Side-chain edits in a minibinder against the BglJ helix-turn-helix domain

A surface that mixes arginines and lysines with exposed nonpolar side chains poses a double problem: a binder must cover the nonpolar groups while leaving the charges paired or solvated. The target here, the LuxR-type helix-turn-helix domain of the Escherichia coli transcriptional activator BglJ, presented such a surface to an 87-residue helical minibinder.

Target sequence: YINQSRTLSPTEREILRFMSRGYSMTQIAEQLKRNIKTIRAHKFNVMSKLGVSSDAGLLEAADILL

Starting binder: MSEEEEREALINEMVDLFFDYVEELAEKYDLDDGEEDALYLAILRGFGEDYSEMLEIADAYNDGKISKEEYKKAFERFREIVERHRQ

Structure prediction before any mutation:
Amino acid sequence: YINQSRTLSPTEREILRFMSRGYSMTQIAEQLKRNIKTIRAHKFNVMSKLGVSSDAGLLEAADILL
Amino acid sequence: MSEEEEREALINEMVDLFFDYVEELAEKYDLDDGEEDALYLAILRGFGEDYSEMLEIADAYNDGKISKEEYKKAFERFREIVERHRQ
Repeated sequence: YINQSRTLSPTEREILRFMSRGYSMTQIAEQLKRNIKTIRAHKFNVMSKLGVSSDAGLLEAADILL
Repeated sequence: MSEEEEREALINEMVDLFFDYVEELAEKYDLDDGEEDALYLAILRGFGEDYSEMLEIADAYNDGKISKEEYKKAFERFREIVERHRQ
């Protein structure tokens, strides 16, 4: 059994949804009224949680998860 | 300084603490952008849940759900964690 949980936070899921719709990091920051540096940090944290290392890998995971 | 500007500056300080560490290493080893991103992800994994928790705290502060004092206390603890990794 896997004892560790790798779940996306609500914010992380929302960012992933925007990315799958073709939004840029700047556009996502505006939409969520967040600091763009925080949006970028969340993106890398999602990559870490999902075990991907590229935007393409992230979007592929989004197609499965969303 | 407005409350909104101060909040942004305090959040930027936390995010910059982590990114500046990665950038220092990337410059030291003359890494390109792709290598820097890979280093960032590797360092992120070394922090485990600590960085994820700090990001959630920053979001809560941005949303007005926690006080500035509560945010600063969490950031001080995170700064100590980052310092341990730098040594």

All structures were modelled, and all effects on binding were predicted from them rather than measured. Initially, binder helix 1 lay along target residues Asn35 to Ala41, helix 2 covered target Phe44 and Met47, and helix 3 reached target Arg34, His42 and Asn45. Each mutant was compared with the parent sequence, meaning the best design up to that point.

Introduced into the binder, F19Y and L55N gave a lower predicted affinity. Binder Phe19 had rested against target Arg40 and Ala41, and binder Leu55 against Ala41 and His42. The mutant could not be placed reliably, and the two increases in polarity could not be judged separately.

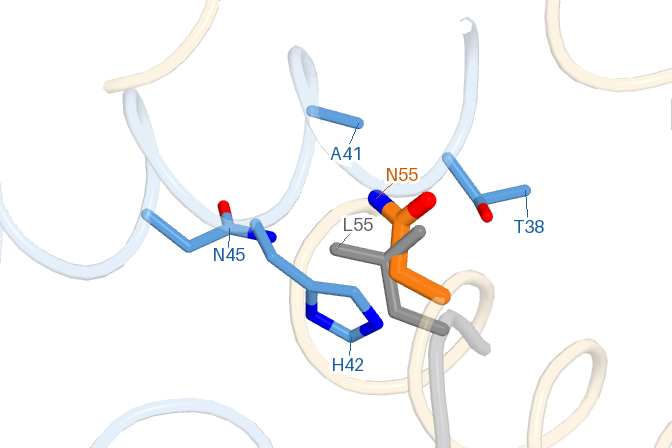
L55N is shown with target Thr38, Ala41, His42 and Asn45, the old side chain in gray, the new in orange and target residues in blue. In every panel, a dashed line is a polar contact in that particular model; the text follows the consensus of the predictions, so the two can differ.

The Y40F, N62Q mutant was predicted to bind more avidly and became the parent sequence. Binder Phe40 still covered target Phe44. The longer Gln62 kept a hydrogen bond to the target's Lys33 backbone and also lay against its Arg34, a plausible source of the gain. Binder Glu8 newly engaged target Asn35.

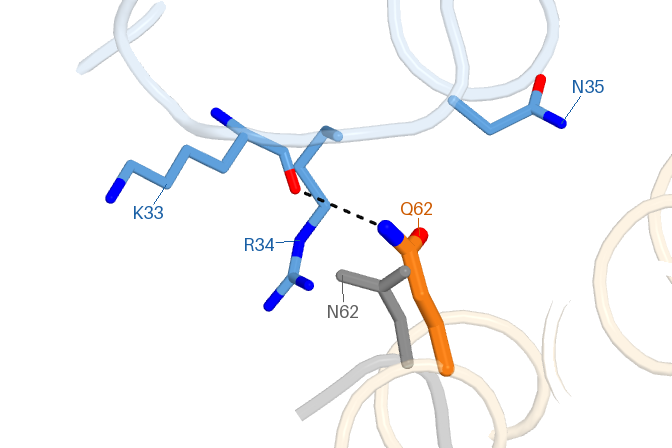
N62Q is shown with target Lys33, Arg34 and Asn35.

Given F19Y and E49D, the model expected essentially unaltered binding, and neither was kept. Binder Tyr19 traded packing against target Arg40, Ala41 and Phe44 for a hydrogen bond to the Ala41 backbone, while binder Asp49 preserved a salt bridge to target Arg6.

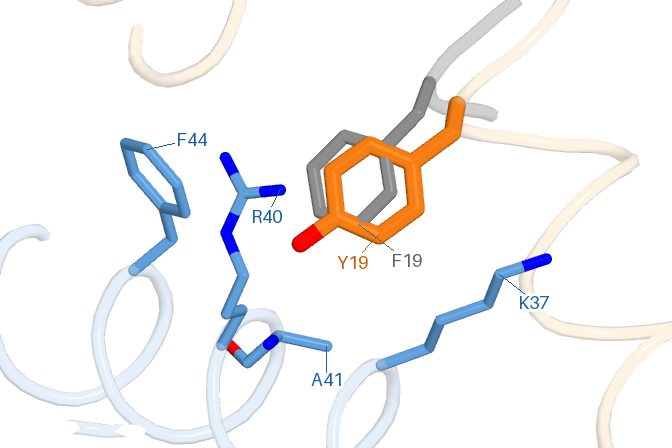
F19Y is shown with target Lys37, Arg40, Ala41 and Phe44.

Once D37F, F40Y and L44T were introduced, predicted binding weakened. All three positions had touched target Phe44, and no dependable complex emerged. Disruption around that ring was a possible cause.

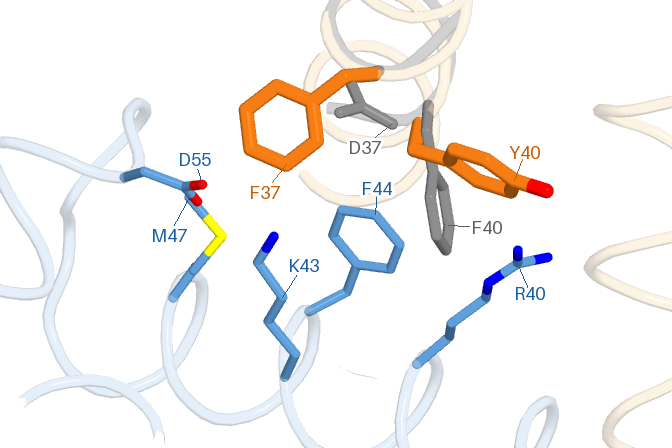
D37F and F40Y are shown with target Arg40, Lys43, Phe44 and Met47, the old binder overlaid on the new pose.

The computed verdict on Y51F and Q62F was improved binding, and both were carried forward. Each gave up a hydrogen bond to the target backbone, leaving binder Phe51 on target Ala41 and binder Phe62 on target Arg34. Aromatic rings lie well against arginine, which may have helped, as may a new salt bridge from binder Glu8 to that same Arg34.

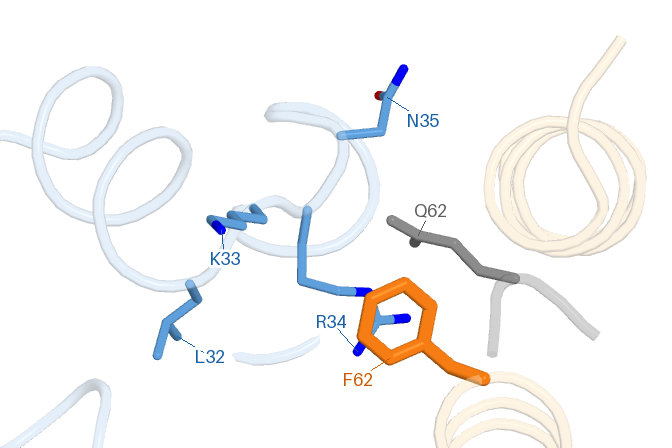
Q62F is shown with target Leu32, Lys33, Arg34 and Asn35.

The sequence containing E8D and F40Y was predicted to bind more loosely. Binder Asp8, a methylene shorter than glutamate, lost the salt bridge to target Arg34 and only grazed Asn35. A new hydrogen bond from binder Tyr40 to target Arg40 apparently did not compensate.

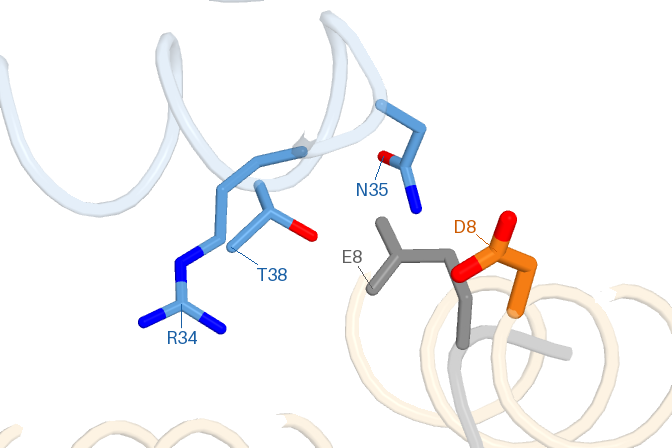
E8D is shown with target Arg34, Asn35 and Thr38.

Together, F19Y and F62T compromised the predicted affinity. Binder Tyr19 hydrogen-bonded to the target's Lys37 backbone but left its Ala41. The small Thr62 scarcely reached target Arg34, which also lost binder Glu8, suggesting a cost to uncovering this arginine.

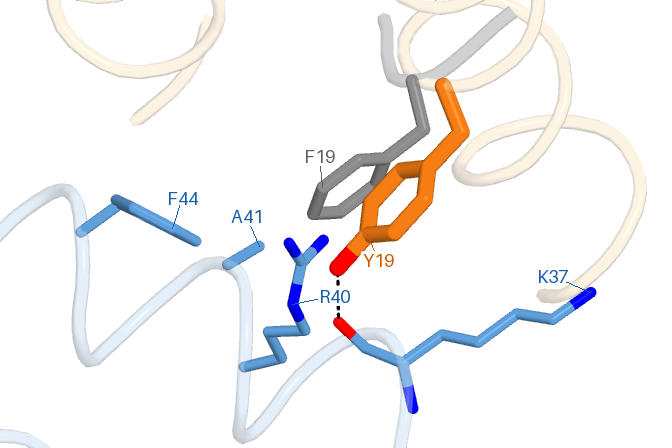
F19Y is shown with target Lys37, Arg40, Ala41 and Phe44.

The F51K, H85Y mutant was expected to bind far less avidly than the parent sequence and had no reliable docking geometry. Binder Phe51 had covered target Ala41, whereas binder His85 had made no lasting contact, so placing a lysine at a nonpolar contact was the likelier cause.

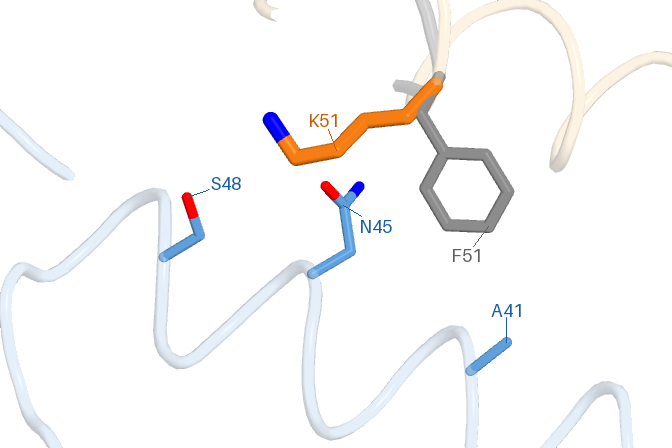
F51K is shown with target Ala41, Asn45 and Ser48.

Given I11H and S52L, the model expected greatly diminished binding. Binder Ile11 had only brushed the target, but binder Ser52 had hydrogen-bonded to target Asn45, which a bulky leucine side chain cannot do. Without a trustworthy structure, this explanation remained tentative.

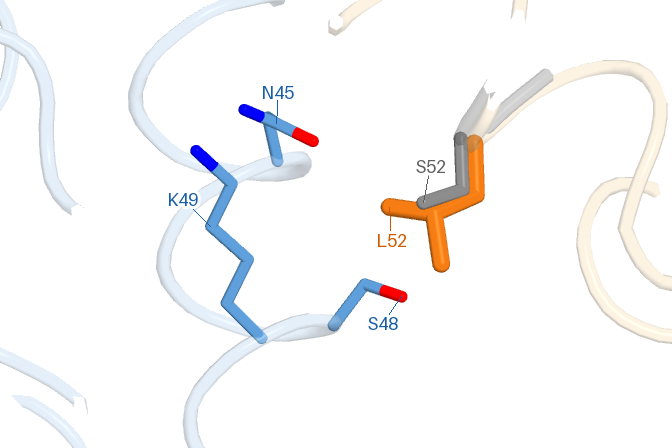
S52L is shown with target Asn45, Ser48 and Lys49, the old binder overlaid on the new pose.

With E49P and F62E, the design became a weaker binder in the model. Binder Pro49 hardly met the target, though proline can distort a helix. Binder Glu62 took over the bonds to target Arg34 and the Asn35 backbone that binder Glu8 had made, so the ring was apparently given up merely to relocate a salt bridge.

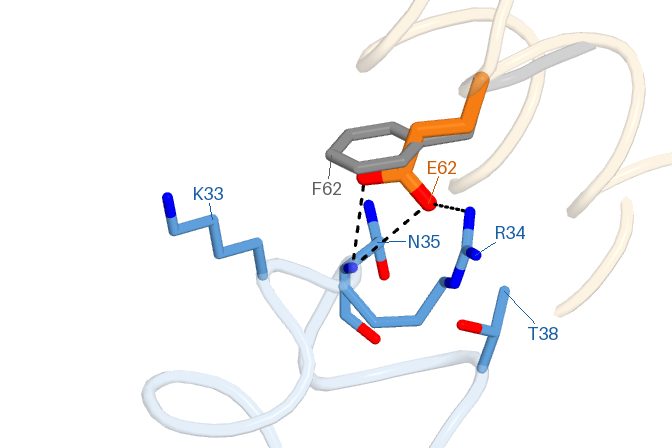
F62E is shown with target Lys33, Arg34, Asn35 and Thr38, the old binder overlaid on the new pose.

The computed verdict on E8A, L55Y and F62E was sharply reduced binding, with no credible complex. The edits replaced binder side chains flanking target Arg34 and put a larger residue where binder Leu55 had fitted against target Ala41, His42 and Asn45. Any of them could have contributed.

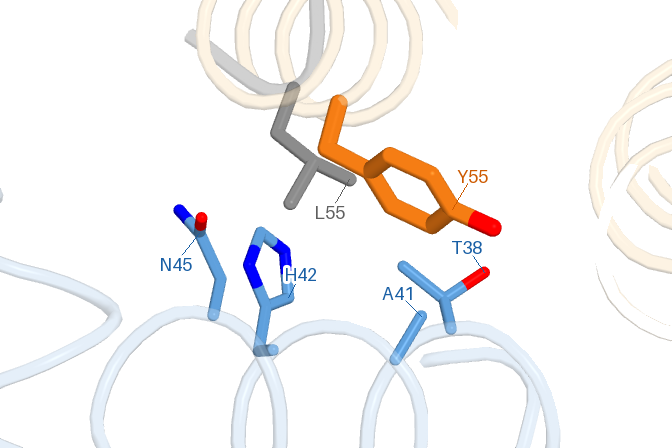
L55Y is shown with target Thr38, Ala41, His42 and Asn45.

The sequence containing L55N and F62E bound more loosely in the model, and the binder shifted. Its polar Asn55 made only glancing contact with target Ala41, His42 and Asn45, while its Glu62 again replaced Glu8 on target Arg34. Lost leucine packing probably contributed.

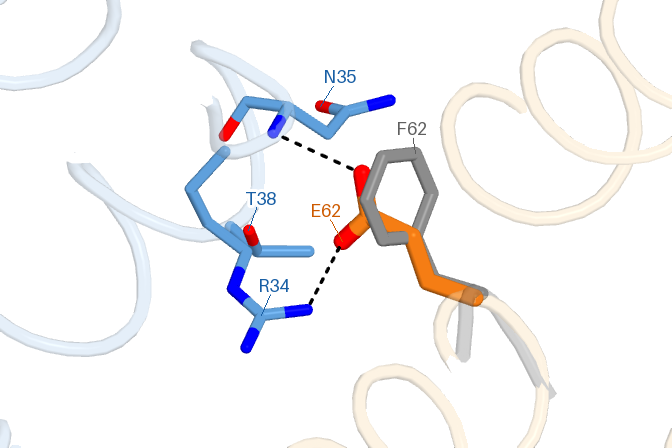
F62E is shown with target Arg34, Asn35 and Thr38, the old binder overlaid on the new pose.

Introduced together, E8Q, L44V and F62Y roughly conserved the predicted affinity and were not retained. Binder Gln8 lost the salt bridge to target Arg34 but, like binder Tyr62, hydrogen-bonded to the target's Lys33 backbone. Target Arg34 stayed under a ring, and binder Val44 still reached target Phe44.

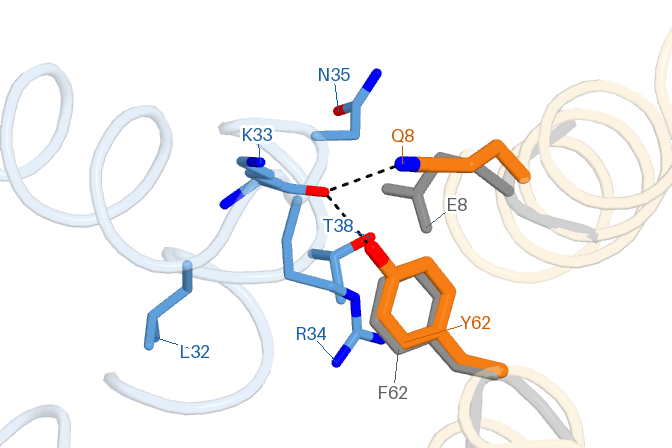
E8Q and F62Y are shown with target Lys33, Arg34 and Asn35.

The F19E, L44V, D63E mutant was predicted to bind more avidly and became the parent sequence. Binder Glu19 formed a salt bridge with target Arg40, where phenylalanine had only packed. Binder Val44 stayed on target Phe44, and binder Glu63 just brushed target Thr11. The new charge pair was a plausible explanation, although no mutant isolated it.

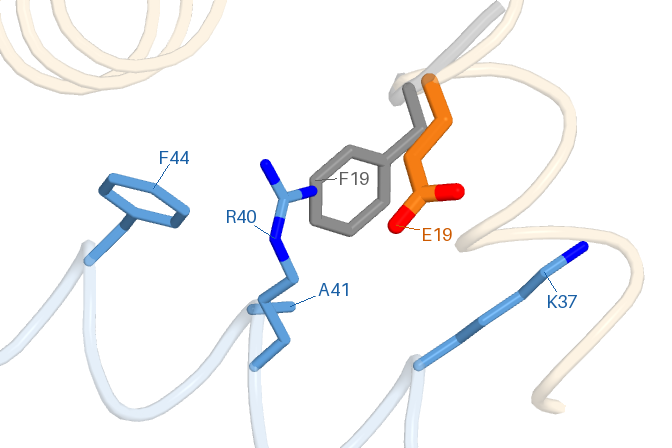
F19E is shown with target Lys37, Arg40, Ala41 and Phe44.

Given V15Q, L41Q and V44T, the model expected much weaker binding and found no convincing arrangement. Binder Val15 had leaned on target Lys37, binder Leu41 on target Phe44, Met47, Ser48 and Ser53, and binder Val44 on target Phe44. Making all three polar presumably undermined the hydrophobic centre of the interface.

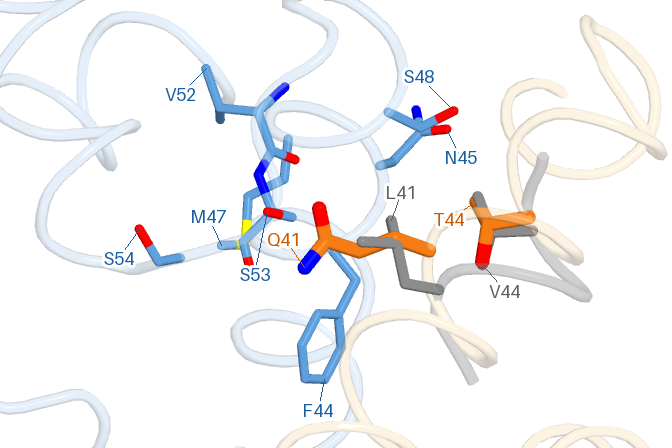
L41Q and V44T are shown with target Phe44, Met47, Ser48 and Ser53.

Once L55Y and E63S were introduced, predicted binding became far weaker, and the binder could not be positioned with confidence. Its Glu63 had been marginal to the interface, which pointed to tyrosine crowding target Ala41, His42 and Asn45.

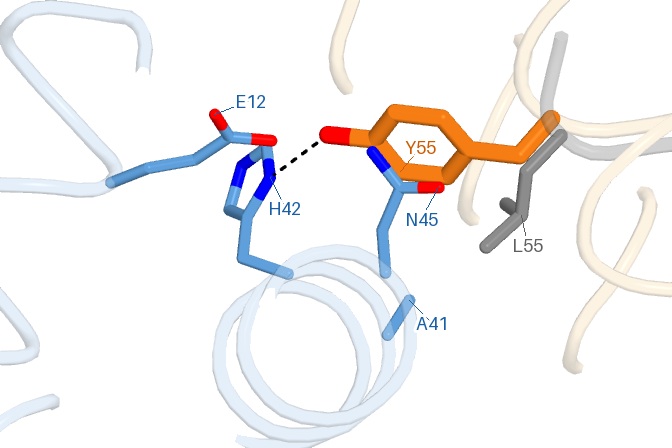
L55Y is shown with target Glu12, Ala41, His42 and Asn45, the old binder overlaid on the new pose.

The computed verdict on E8Q and F40Y was improved binding, and both were kept. Binder Gln8 gave up the salt bridge to target Arg34 and hydrogen-bonded to the target backbone at Lys33 and Asn35. Binder Tyr40 touched target Arg40 and Phe44, as phenylalanine had. Binder Val15 and Phe51 regained target Thr38 and Ala41, respectively. The contacts did not reveal which edit mattered more.

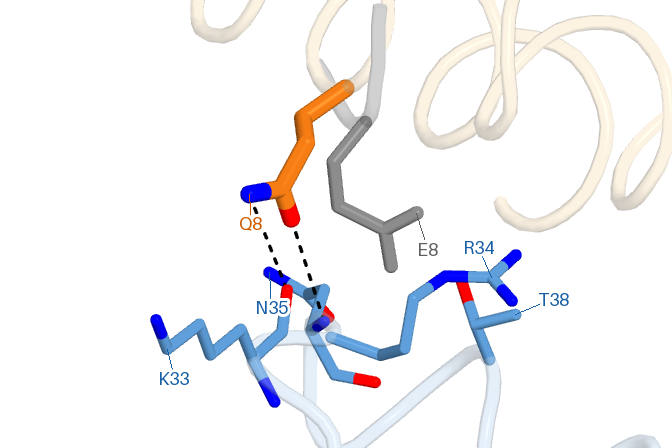
E8Q is shown with target Lys33, Arg34, Asn35 and Thr38.

The sequence containing N12Q and R45T was predicted to bind about as tightly as the parent sequence and was set aside. Binder Gln12 and Thr45 replaced packing with hydrogen bonds to target Asn35 and Ser48, respectively, perhaps offsetting bonds lost to target Lys49 and the Val52 backbone.

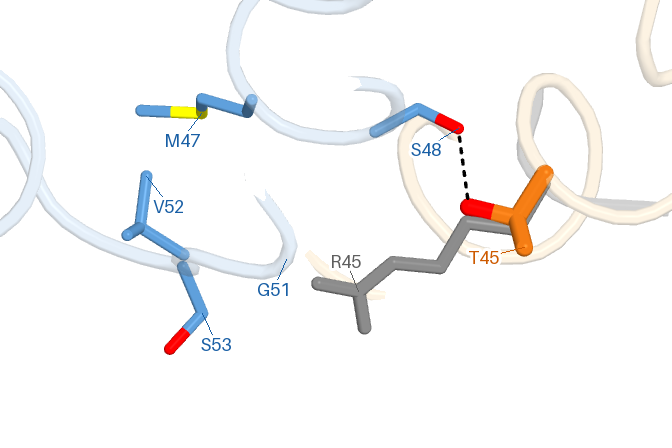
R45T is shown with target Met47, Ser48, Gly51, Val52 and Ser53.

The best design carried E8Q, F19E, L44V, Y51F, N62F and D63E, with position 40 back at its original tyrosine. Its predicted binding was far better than that of the starting binder.

Final sequence: MSEEEERQALINEMVDLFEDYVEELAEKYDLDDGEEDALYLAIVRGFGEDFSEMLEIADAYFEGKISKEEYKKAFERFREIVERHRQ

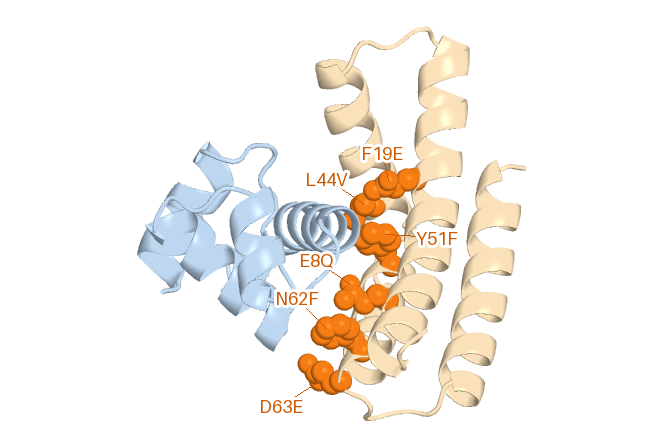
The final complex is shown with the target in pale blue, the binder in pale orange and side chains that differ from the start as orange spheres.

Overall, the predictions favored a nonpolar centre with polar partners around it. Binder Leu41, valine or leucine at 44, and either phenylalanine or tyrosine at 40 surrounded target Phe44, while binder Phe51 and Leu55 covered target Ala41. Binder Asp16 paired with target Lys37, binder Glu19 and Asp37 with target Arg40, and binder Asp59 with target Arg34. The favored designs also placed an aromatic residue at 62 against that arginine, glutamine or glutamate at 8 within reach of the neighboring target backbone, and serine at 52 beside target Asn45.

The predictions disfavored polar replacements at binder positions 15, 41 and 44, lysine at 51, leucine at 52, asparagine or tyrosine at 55, short side chains at 8, and threonine or glutamate in place of the ring at 62. Because every mutant combined edits, these preferences remained inferences. Even on this basic surface, an added acid appeared useful where it supplied a new salt bridge, but not where it displaced an existing one.